Engineer: The site on this DUF4158 domain-containing protein from an unclassified Thermoactinomyces is mostly helical, with hydrophobic side chains lying beside charged ones. How does an antibody Fv cover the oily surface while satisfying the charges?

The target sequence is: MSPAQAFIHRKELERVYKPSGEEVRFVYELTRGPKSLLSAMILLKTSQRLGYFPKLEEVPAQIVDYIRDRMKLPLLLL

The starting heavy chain (HC) and light chain (LC), each numbered sequentially, are: VH: QVQLVESGPGRVKPSQTLSLTCTVSGDSGSGMFLIWNWIRQPAGKELEWIGRILTNGNPKYNPSLKSRVTISVDRSKNEFSLTLNSVTAADTAVYFCGRRSIVNGRTYWGQGTLVTVSS VL: AIQMTQSPSTLSASVGDRVTITCRASQDIDDFLAWYQQKPGKAPKLLIYDASSLASGVPTRFSGSGSGTEFTLTISSLQPDDFASYYCQQTGKHYTFGRGTKVEIK

The two are predicted to dock like this:
């Protein structure tokens, strides 16, 4: 059982996992395509909390969904 | 602790190539989420950005230098380099290497190395 | 290429003064702007990134504001350690520096 199976409050998602402008720009220059962009941002944001890169399948869906939602906004505004 | 050290010749003749290496020690880093910068400063003058490279080898260069500059990174050695072709006296400056981690937001700079272009 | 116009070139101030430095970009750079402090013979030190985000370990008397083409660095109460040169840098396309502002003791 992963410690990340607990629900995460919206306030914590925004405090810990919200991509910054620099982070979004960096990821766009690092990789291409929606899947690779999402994967890179997930690794970036989760490693900031964990201190290592987790396996993507072990990242809680709530975190993945939050980051996916944030990344769509920057892509739609292109 | 993370340290950056510039190395290379302190003097280069006009029309020759300036080559510098920046060696990073003191961490294993995230490896993937790094920005590797070169900047310079002529004596008594402003900072000038030369270029940067991402860990995946994607470079960007100052447009005024782009025709003469190449930056590369070797992740396995935790090193990155600067090559500037066809130098003139105007390229005399202190050259700094820097590395920014997007993961923790920390930026480390070398102490700088003076490169003089003269006959 | 994006040009960064920084003003003033030199600023004389006393300890305790509120200091404001302005940087103007030749085109819209959103919030992709950094501020650096540099003392003679030393490497530059990052103060602000993304126009308003304070870098790790930087005193809260430093603040950044602006977006688009106009940006401001403010030092709310100047300290002896703050006499230095300050540079803005656009961080979107080509990381161009402004020409700097030297903050000198009055």
């Amino acid at each position: 059982m992963s410690p990340a199976q607990a629900f995460i409050h919206r306030k914590e998602l925004e405090r810990v996992y919200k991509p910054s402008g620099e982070e979004v720009r960096f990821v766009y220059e690092l990789t291409r395509g929606p899947k690779s962009l999402l994967s890179a941002m997930i690794l970036l944001k989760t490693s900031q909390r964990l201190g290592y890169f987790p396996k993507l399948e072990e990242v809680p869906a709530q975190i993945v969904d939050y980051i996916r939602d944030r990344m769509k906004l920057p892509l739609l505004l292109l | 602790q993370v340290q950056l050290v510039e190395s290379g010749p302190g003097r280069v003749k006009p029309s020759q190539t300036l080559s510098l290496t920046c060696t990073v020690s003191g961490d294993s880093g995230s490896g993937m989420f790094l920005i590797w910068n070169w900047i310079r400063q002529p004596a008594g003058k402003e900072l000038e950005w030369i270029g940067r490279i991402l860990t995946n080898g994607n470079p960007k260069y100052n447009p005024s230098l782009k025709s003469r500059v190449t930056i590369s990174v070797d992740r396995s050695k935790n090193e990155f380099s600067l090559t500037l072709n066809s130098v003139t006296a105007a390229d005399t400056a202190v050259y700094f290497c820097g590395r920014r981690s997007i993961v923790n937001g920390r930026t480390y700079w070398g102490q700088g190395t003076l490169v003089t272009v003269s006959s | 290429a994006i040009q960064m116009t920084q003003s003033p070139s030199t600023l004389s101030a006393s300890v305790g003064d509120r200091v404001t430095i302005t940087c103007r970009a030749s085109q819209d750079i959103d919030d992709f702007l950094a501020w650096y402090q540099q003392k003679p013979g030393k490497a530059p030190k990052l103060l602000i990134y993304d126009a308003s985000s304070l870098a790790s370990g930087v005193p809260t008397r430093f603040s950044g504001s602006g977006s688009g083409t106009e940006f401001t660095l403010t030092i709310s109460s100047l300290q002896p350690d703050d006499f230095a040169s300050y540079y803005c840098q656009q961080t979107g396309k080509h990381y161009t520096f402004g020409r700097g502002t030297k903050v000198e003791i009055k």

Analyst: All structures and binding effects here are predicted by computation, not measured. At the start, HC Phe33 sits among target Phe26, Leu30, Ala40, Leu43, Leu44 and Phe53. HC Arg52 and Lys60 form salt bridges with target Glu29, and HC Arg100 with target Glu22. This design is the reference until another beats it.

Engineer: What happens when HC Val103, in CDR-H3, goes to Gly?

Analyst: The swap is predicted to be severely damaging. Valine lies against target Leu44 and Gln48, hydrogen bonding to the latter through its backbone, whereas glycine only grazes target Glu22, Glu23 and Gln48. Removing the side chain probably both uncovers surface and loosens the loop.

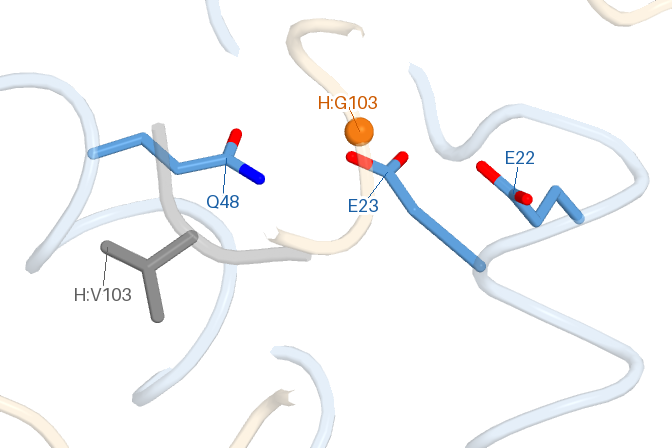
HC Val103 to Gly near target Glu22, Glu23 and Gln48, with the old binder overlaid on the new pose, the old side chain gray, the new residue orange and target residues blue. The close-ups each come from a single predicted structure, whose polar contacts are dashed; the text goes by what most predictions agree on, which may be fewer bonds.

Engineer: How about HC Phe33 to Leu, Arg52 to His and Leu54 to Tyr, with LC Thr91 to Glu?

Analyst: That is computed to be strongly unfavorable, and no reliable pose emerges. Leucine offers the hydrophobic patch less surface, and histidine is shorter than arginine and mostly neutral, so a poorer partner for target Glu29. Tyrosine also adds bulk where HC Leu54 meets target Phe26 and Glu29. Any of these could contribute.

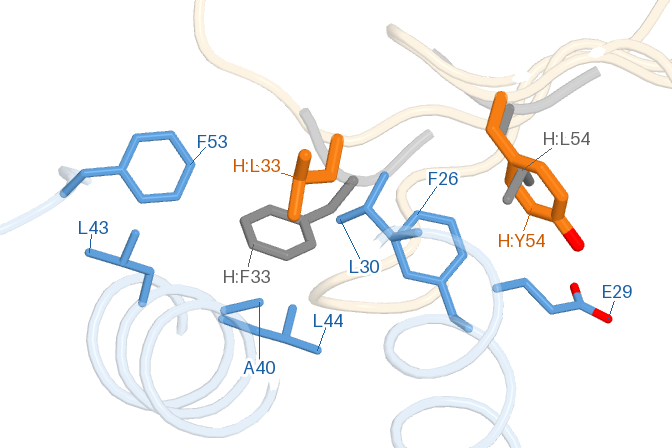
HC Phe33 to Leu and Leu54 to Tyr, overlaid on the earlier pose, near target Phe26, Glu29, Leu30 and Phe53.

Engineer: And HC Leu34 to Phe, Arg100 to Lys and Val103 to Thr, with LC Tyr49 to Phe?

Analyst: The set is predicted to be tolerated, with no real gain. Lysine keeps the salt bridge to target Glu22. Threonine, branched like valine, holds target Gln48 but lets go of Leu44. HC position 34 still only brushes target Phe26, framework LC Phe49 settles against target Glu22, and HC Phe33 loses target Ala40. Preserving charge and shape seems sufficient, but the reference stays.

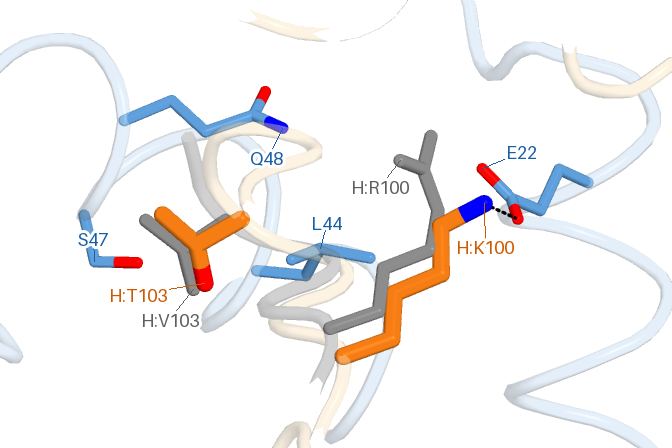
HC Val103 to Thr and Arg100 to Lys, with target Glu22, Leu44, Ser47 and Gln48.

Engineer: What of HC Leu54 to Phe, Ile102 to Pro and Val103 to Ile, with LC Gly92 to Asn?

Analyst: Together they are computed to be highly unfavorable, leaving the pose uncertain. HC Ile102 in CDR-H3 normally contacts target Glu22, Glu23, Phe26 and Leu44, and its backbone hydrogen bonds to target Gln48. Proline restricts the backbone and lacks an amide hydrogen, so it may distort this loop, though the other swaps could matter too.

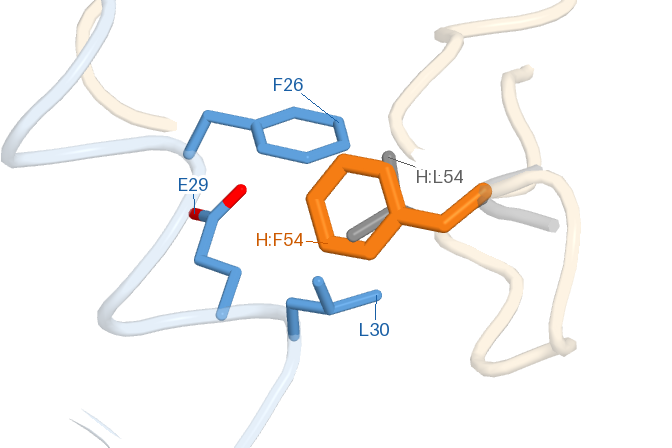
HC Leu54 to Phe, overlaid on the earlier pose, beside target Phe26, Glu29 and Leu30.

Engineer: Suppose we take HC Ser30 to Ala, Leu54 to Tyr, Asn56 to Ser and Val103 to Thr?

Analyst: The prediction is heavily damaging, without a dependable pose. HC Ser30 normally touches target Phe53, and HC Asn56 hydrogen bonds to the backbone of target Leu30, which serine may be too short to reach. Every set with a ring at HC position 54 has fared poorly, hinting at limited room, but none isolates it.

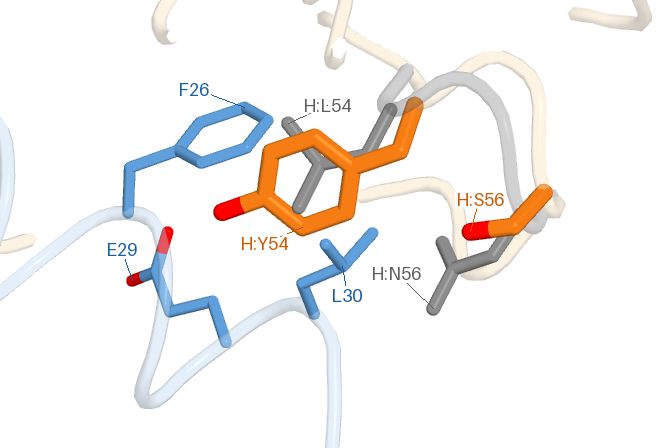
HC Leu54 to Tyr and Asn56 to Ser, overlaid on the earlier pose, with target Phe26, Glu29 and Leu30.

Engineer: Now HC Ser30 to Lys, Ile35 to Met and Ile102 to Asp, with LC Thr91 to Ile?

Analyst: These are computed to be very unfavorable, and the binder finds no trustworthy placement. Aspartate would put negative charge beside target Glu22 and Glu23 while withdrawing hydrophobic cover from Phe26 and Leu44. That is a plausible cause, although flexible methionine also replaces HC Ile35, another partner of target Phe26.

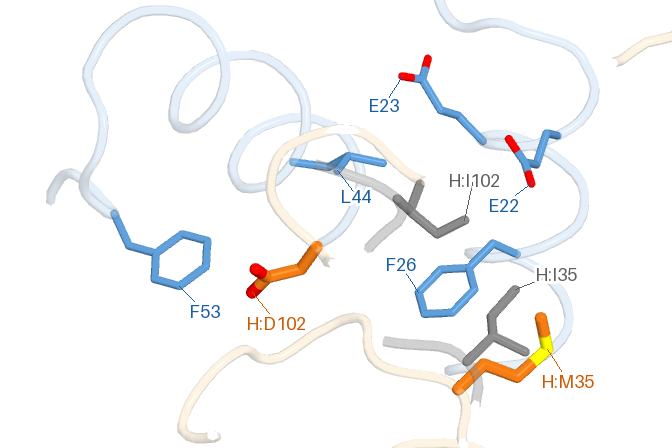
HC Ile102 to Asp and Ile35 to Met, overlaid on the earlier pose, near target Glu22, Glu23, Phe26 and Leu44.

Engineer: What about HC Phe33 to Tyr, Lys60 to Ile and Ile102 to Ser, with LC Phe32 to Tyr?

Analyst: This combination is predicted to be badly damaging, with the pose unresolved. HC Tyr33 would bring a hydroxyl into oily surroundings, isoleucine cannot replace lysine's salt bridge to target Glu29, and serine offers little to target Phe26 and Leu44. Their separate costs are unknown.

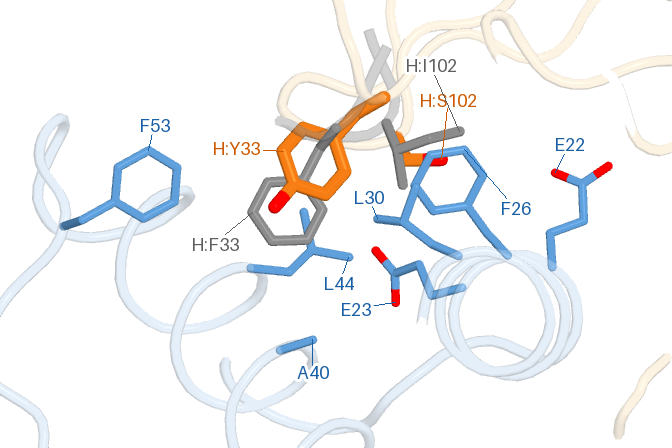
HC Phe33 to Tyr and Ile102 to Ser, near target Glu22, Phe26, Leu30, Leu44 and Phe53.

Engineer: And LC Gly92 to Gln alone?

Analyst: It is computed to be neutral. Neither residue at this CDR-L3 position makes a lasting target contact, so the added amide apparently finds nothing to do. The reference is unchanged.

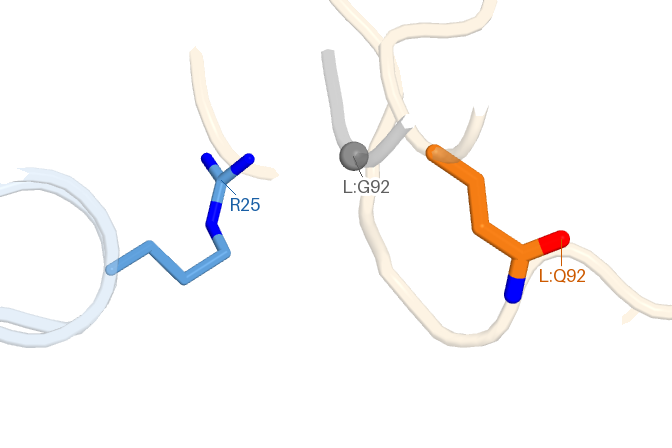
LC Gly92 to Gln, with target Arg25.

Engineer: How do HC Ser30 to Asn and Arg52 to Thr fare, with LC Phe32 to Trp and Gly92 to Leu?

Analyst: They are predicted to be seriously damaging, yielding no credible pose. Threonine removes a positive partner for target Glu29, and tryptophan enlarges a ring that rests on target Arg25. Lost charge pairing or crowding could be responsible.

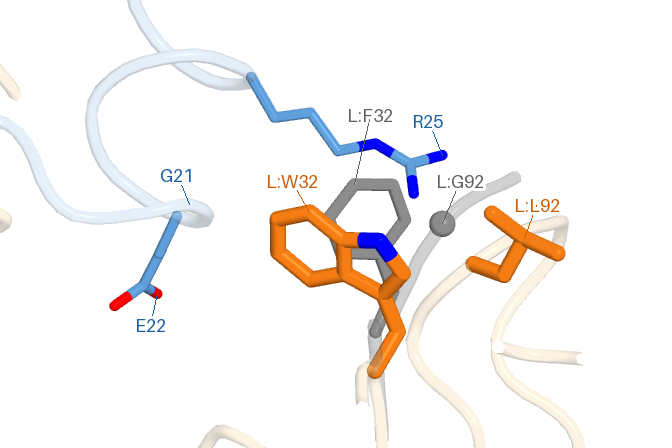
LC Phe32 to Trp and Gly92 to Leu, with target Gly21, Glu22 and Arg25.

Engineer: What does HC Ile102 to Phe do?

Analyst: This swap is computed to be favorable, and becomes the reference. Phenylalanine keeps isoleucine's contacts with target Glu22, Glu23, Phe26 and Leu44, and the backbone bond to Gln48. The broader ring probably fills that space better. Nearby, LC Phe32 gains target Gly21, HC Val103 releases target Gln48, and LC Asp50 comes close to the like-charged target Glu22.

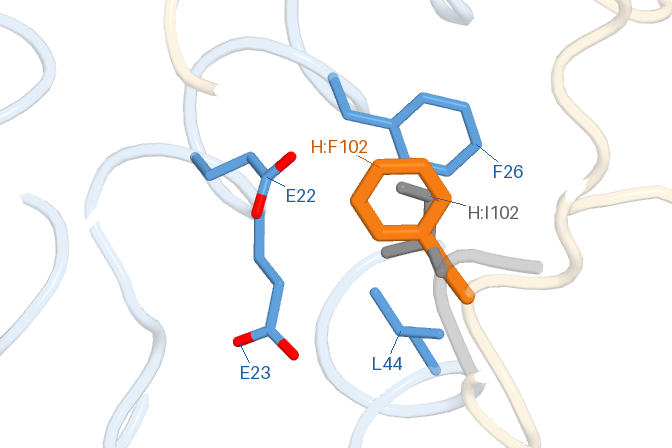
HC Ile102 to Phe among target Glu22, Glu23, Phe26 and Leu44.

Engineer: From there, HC Phe33 to Val, Asn56 to His and Asn58 to Tyr, with LC Lys93 to Asp?

Analyst: A strongly unfavorable result is computed, with no convincing pose. Valine is probably too small to span the patch under HC Phe33. The CDR-H2 asparagines hydrogen bond to the target backbone at Glu29 and Leu30, a geometry that rings may not reproduce. The trial cannot separate these effects.

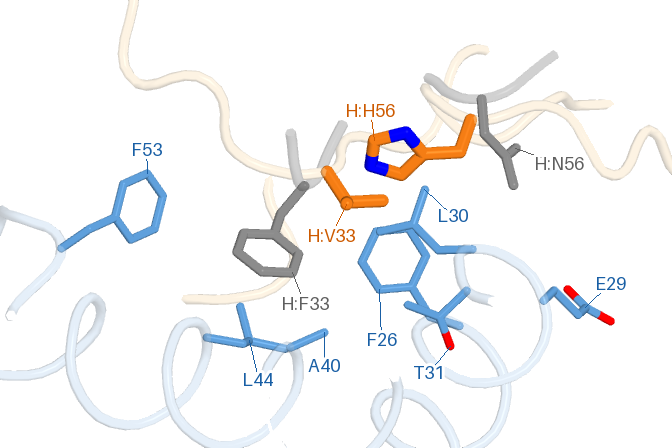
HC Phe33 to Val and Asn56 to His, overlaid on the earlier pose, near target Phe26, Glu29, Leu30 and Phe53.

Engineer: What about HC Gly29 to Ser and Gly105 to Arg, with LC Ser53 to Arg and Thr91 to Ser?

Analyst: The group is predicted to be advantageous, and all of it enters the reference. Where glycine made no stable contact, HC Arg105 forms a salt bridge with target Glu23 and both hydrogen bonds to and lies against target Gln48, despite the positive target Lys45 nearby. LC position 91 trades a hydrogen bond to target Glu22 for a backbone one with target Arg25. HC Ser29 and LC Arg53 have no consistent partners. HC Arg105 is an appealing explanation, but is not tested alone.

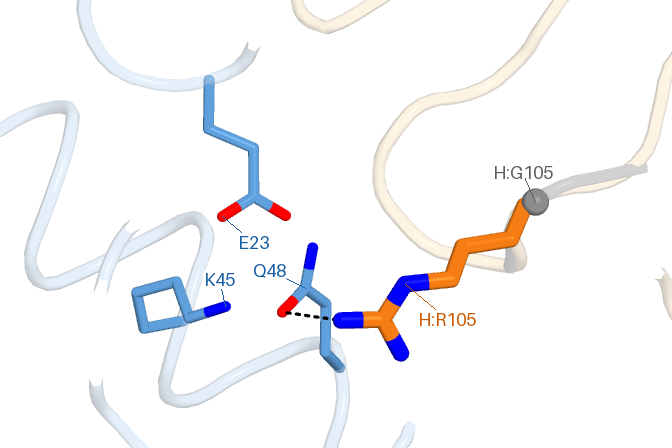
HC Gly105 to Arg, with target Glu23, Lys45 and Gln48.

Engineer: And HC Met32 to Phe?

Analyst: Predictions show it tolerated, without improvement, so methionine stays. Both side chains rest on target Leu30, suggesting that either hydrophobic shape serves at this CDR-H1 position.

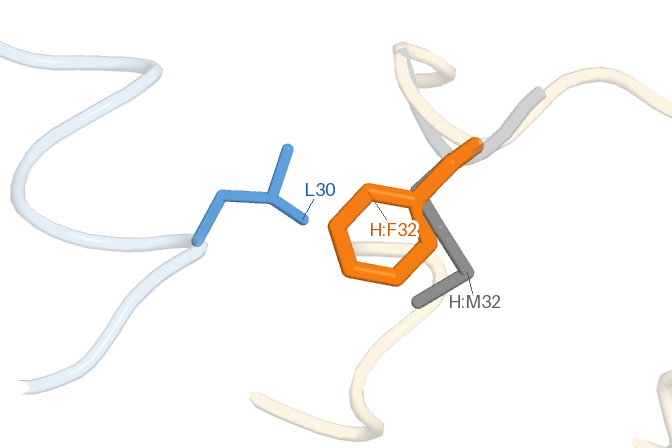
HC Met32 to Phe beside target Leu30.

Engineer: How does LC Phe32 to Arg compare?

Analyst: Essentially no change is computed. Arginine keeps this CDR-L1 position against target Gly21 and Glu22, but approaches the positive target Arg25, and LC Ser91 loses its bond to that residue. The mixed charges here may cancel any benefit, and the reference keeps phenylalanine.

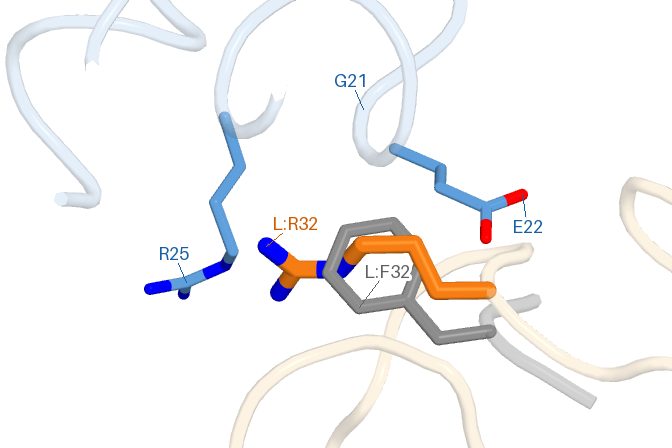
LC Phe32 to Arg, with target Gly21, Glu22 and Arg25.

Engineer: What about LC Asp31 to Thr?

Analyst: That swap is predicted to be tolerated, leaving the reference as it is. Neither side chain engages the target steadily, which probably explains why dropping the charge matters little.

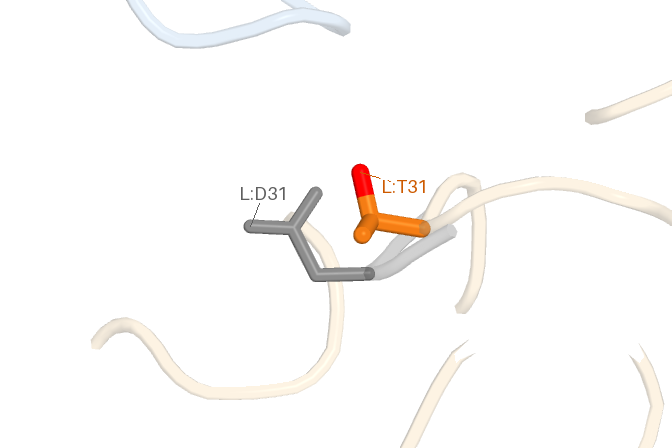
LC Asp31 to Thr, with no target residue close enough to draw.

Engineer: And HC Asn56 to Pro?

Analyst: It is computed to be unfavorable. Asparagine rests on target Leu30 and hydrogen bonds to the backbone of target Glu29 and Leu30. Proline cannot donate such bonds and only skims Leu30. HC Ile35 also loses target Phe26, suggesting that the disturbance spreads.

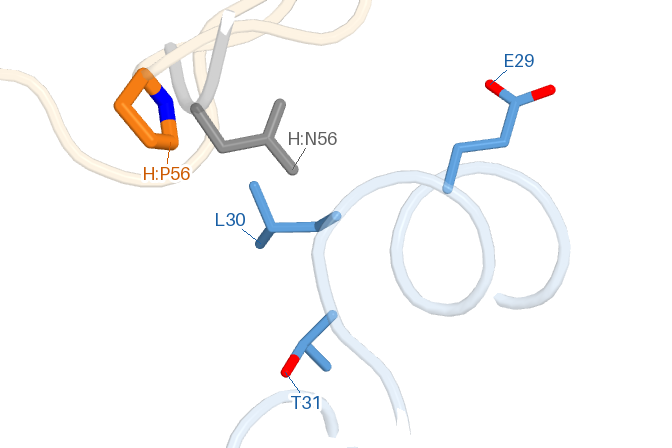
HC Asn56 to Pro, with target Glu29, Leu30 and Thr31.

Engineer: Which design comes out best overall?

Analyst: The one carrying HC Gly29 to Ser, Ile102 to Phe and Gly105 to Arg, with LC Ser53 to Arg and Thr91 to Ser. It is predicted to be far more favorable than the start, with a confidently modelled interface.

Its sequences are: VH: QVQLVESGPGRVKPSQTLSLTCTVSGDSSSGMFLIWNWIRQPAGKELEWIGRILTNGNPKYNPSLKSRVTISVDRSKNEFSLTLNSVTAADTAVYFCGRRSFVNRRTYWGQGTLVTVSS VL: AIQMTQSPSTLSASVGDRVTITCRASQDIDDFLAWYQQKPGKAPKLLIYDASRLASGVPTRFSGSGSGTEFTLTISSLQPDDFASYYCQQSGKHYTFGRGTKVEIK

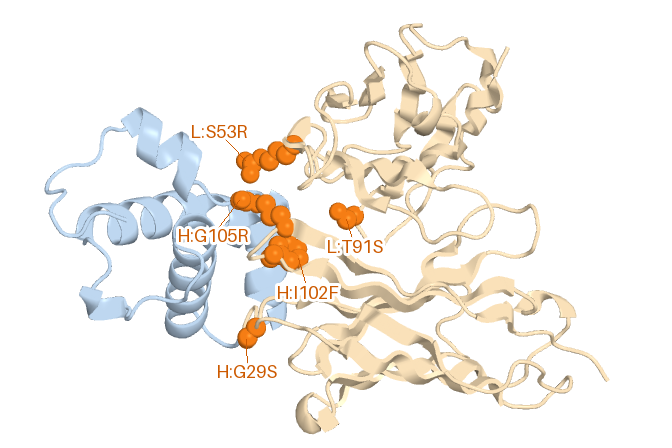
The whole final complex, with the target pale blue, the binder pale orange and side chains differing from the start as orange spheres.

Engineer: So what does this target want from a binder?

Analyst: The predictions favor phenylalanines at HC 33 and 102 over the hydrophobic surface around target Phe26 and Leu44, supported by HC Ile35, Leu54 and a branched side chain at 103. Around them, they favor positive partners for the glutamates: HC Arg52 and Lys60 for target Glu29, arginine or lysine at HC 100 for target Glu22, and probably HC Arg105 for target Glu23. HC Asn56 and Asn58 supply hydrogen bonds to the target backbone.

They argue against glycine at HC 103 and proline at HC 56. Less certainly, since those swaps come in groups, they discourage rings at HC 54, smaller or more polar residues at HC 33 and 102, and removing the charges facing target Glu29.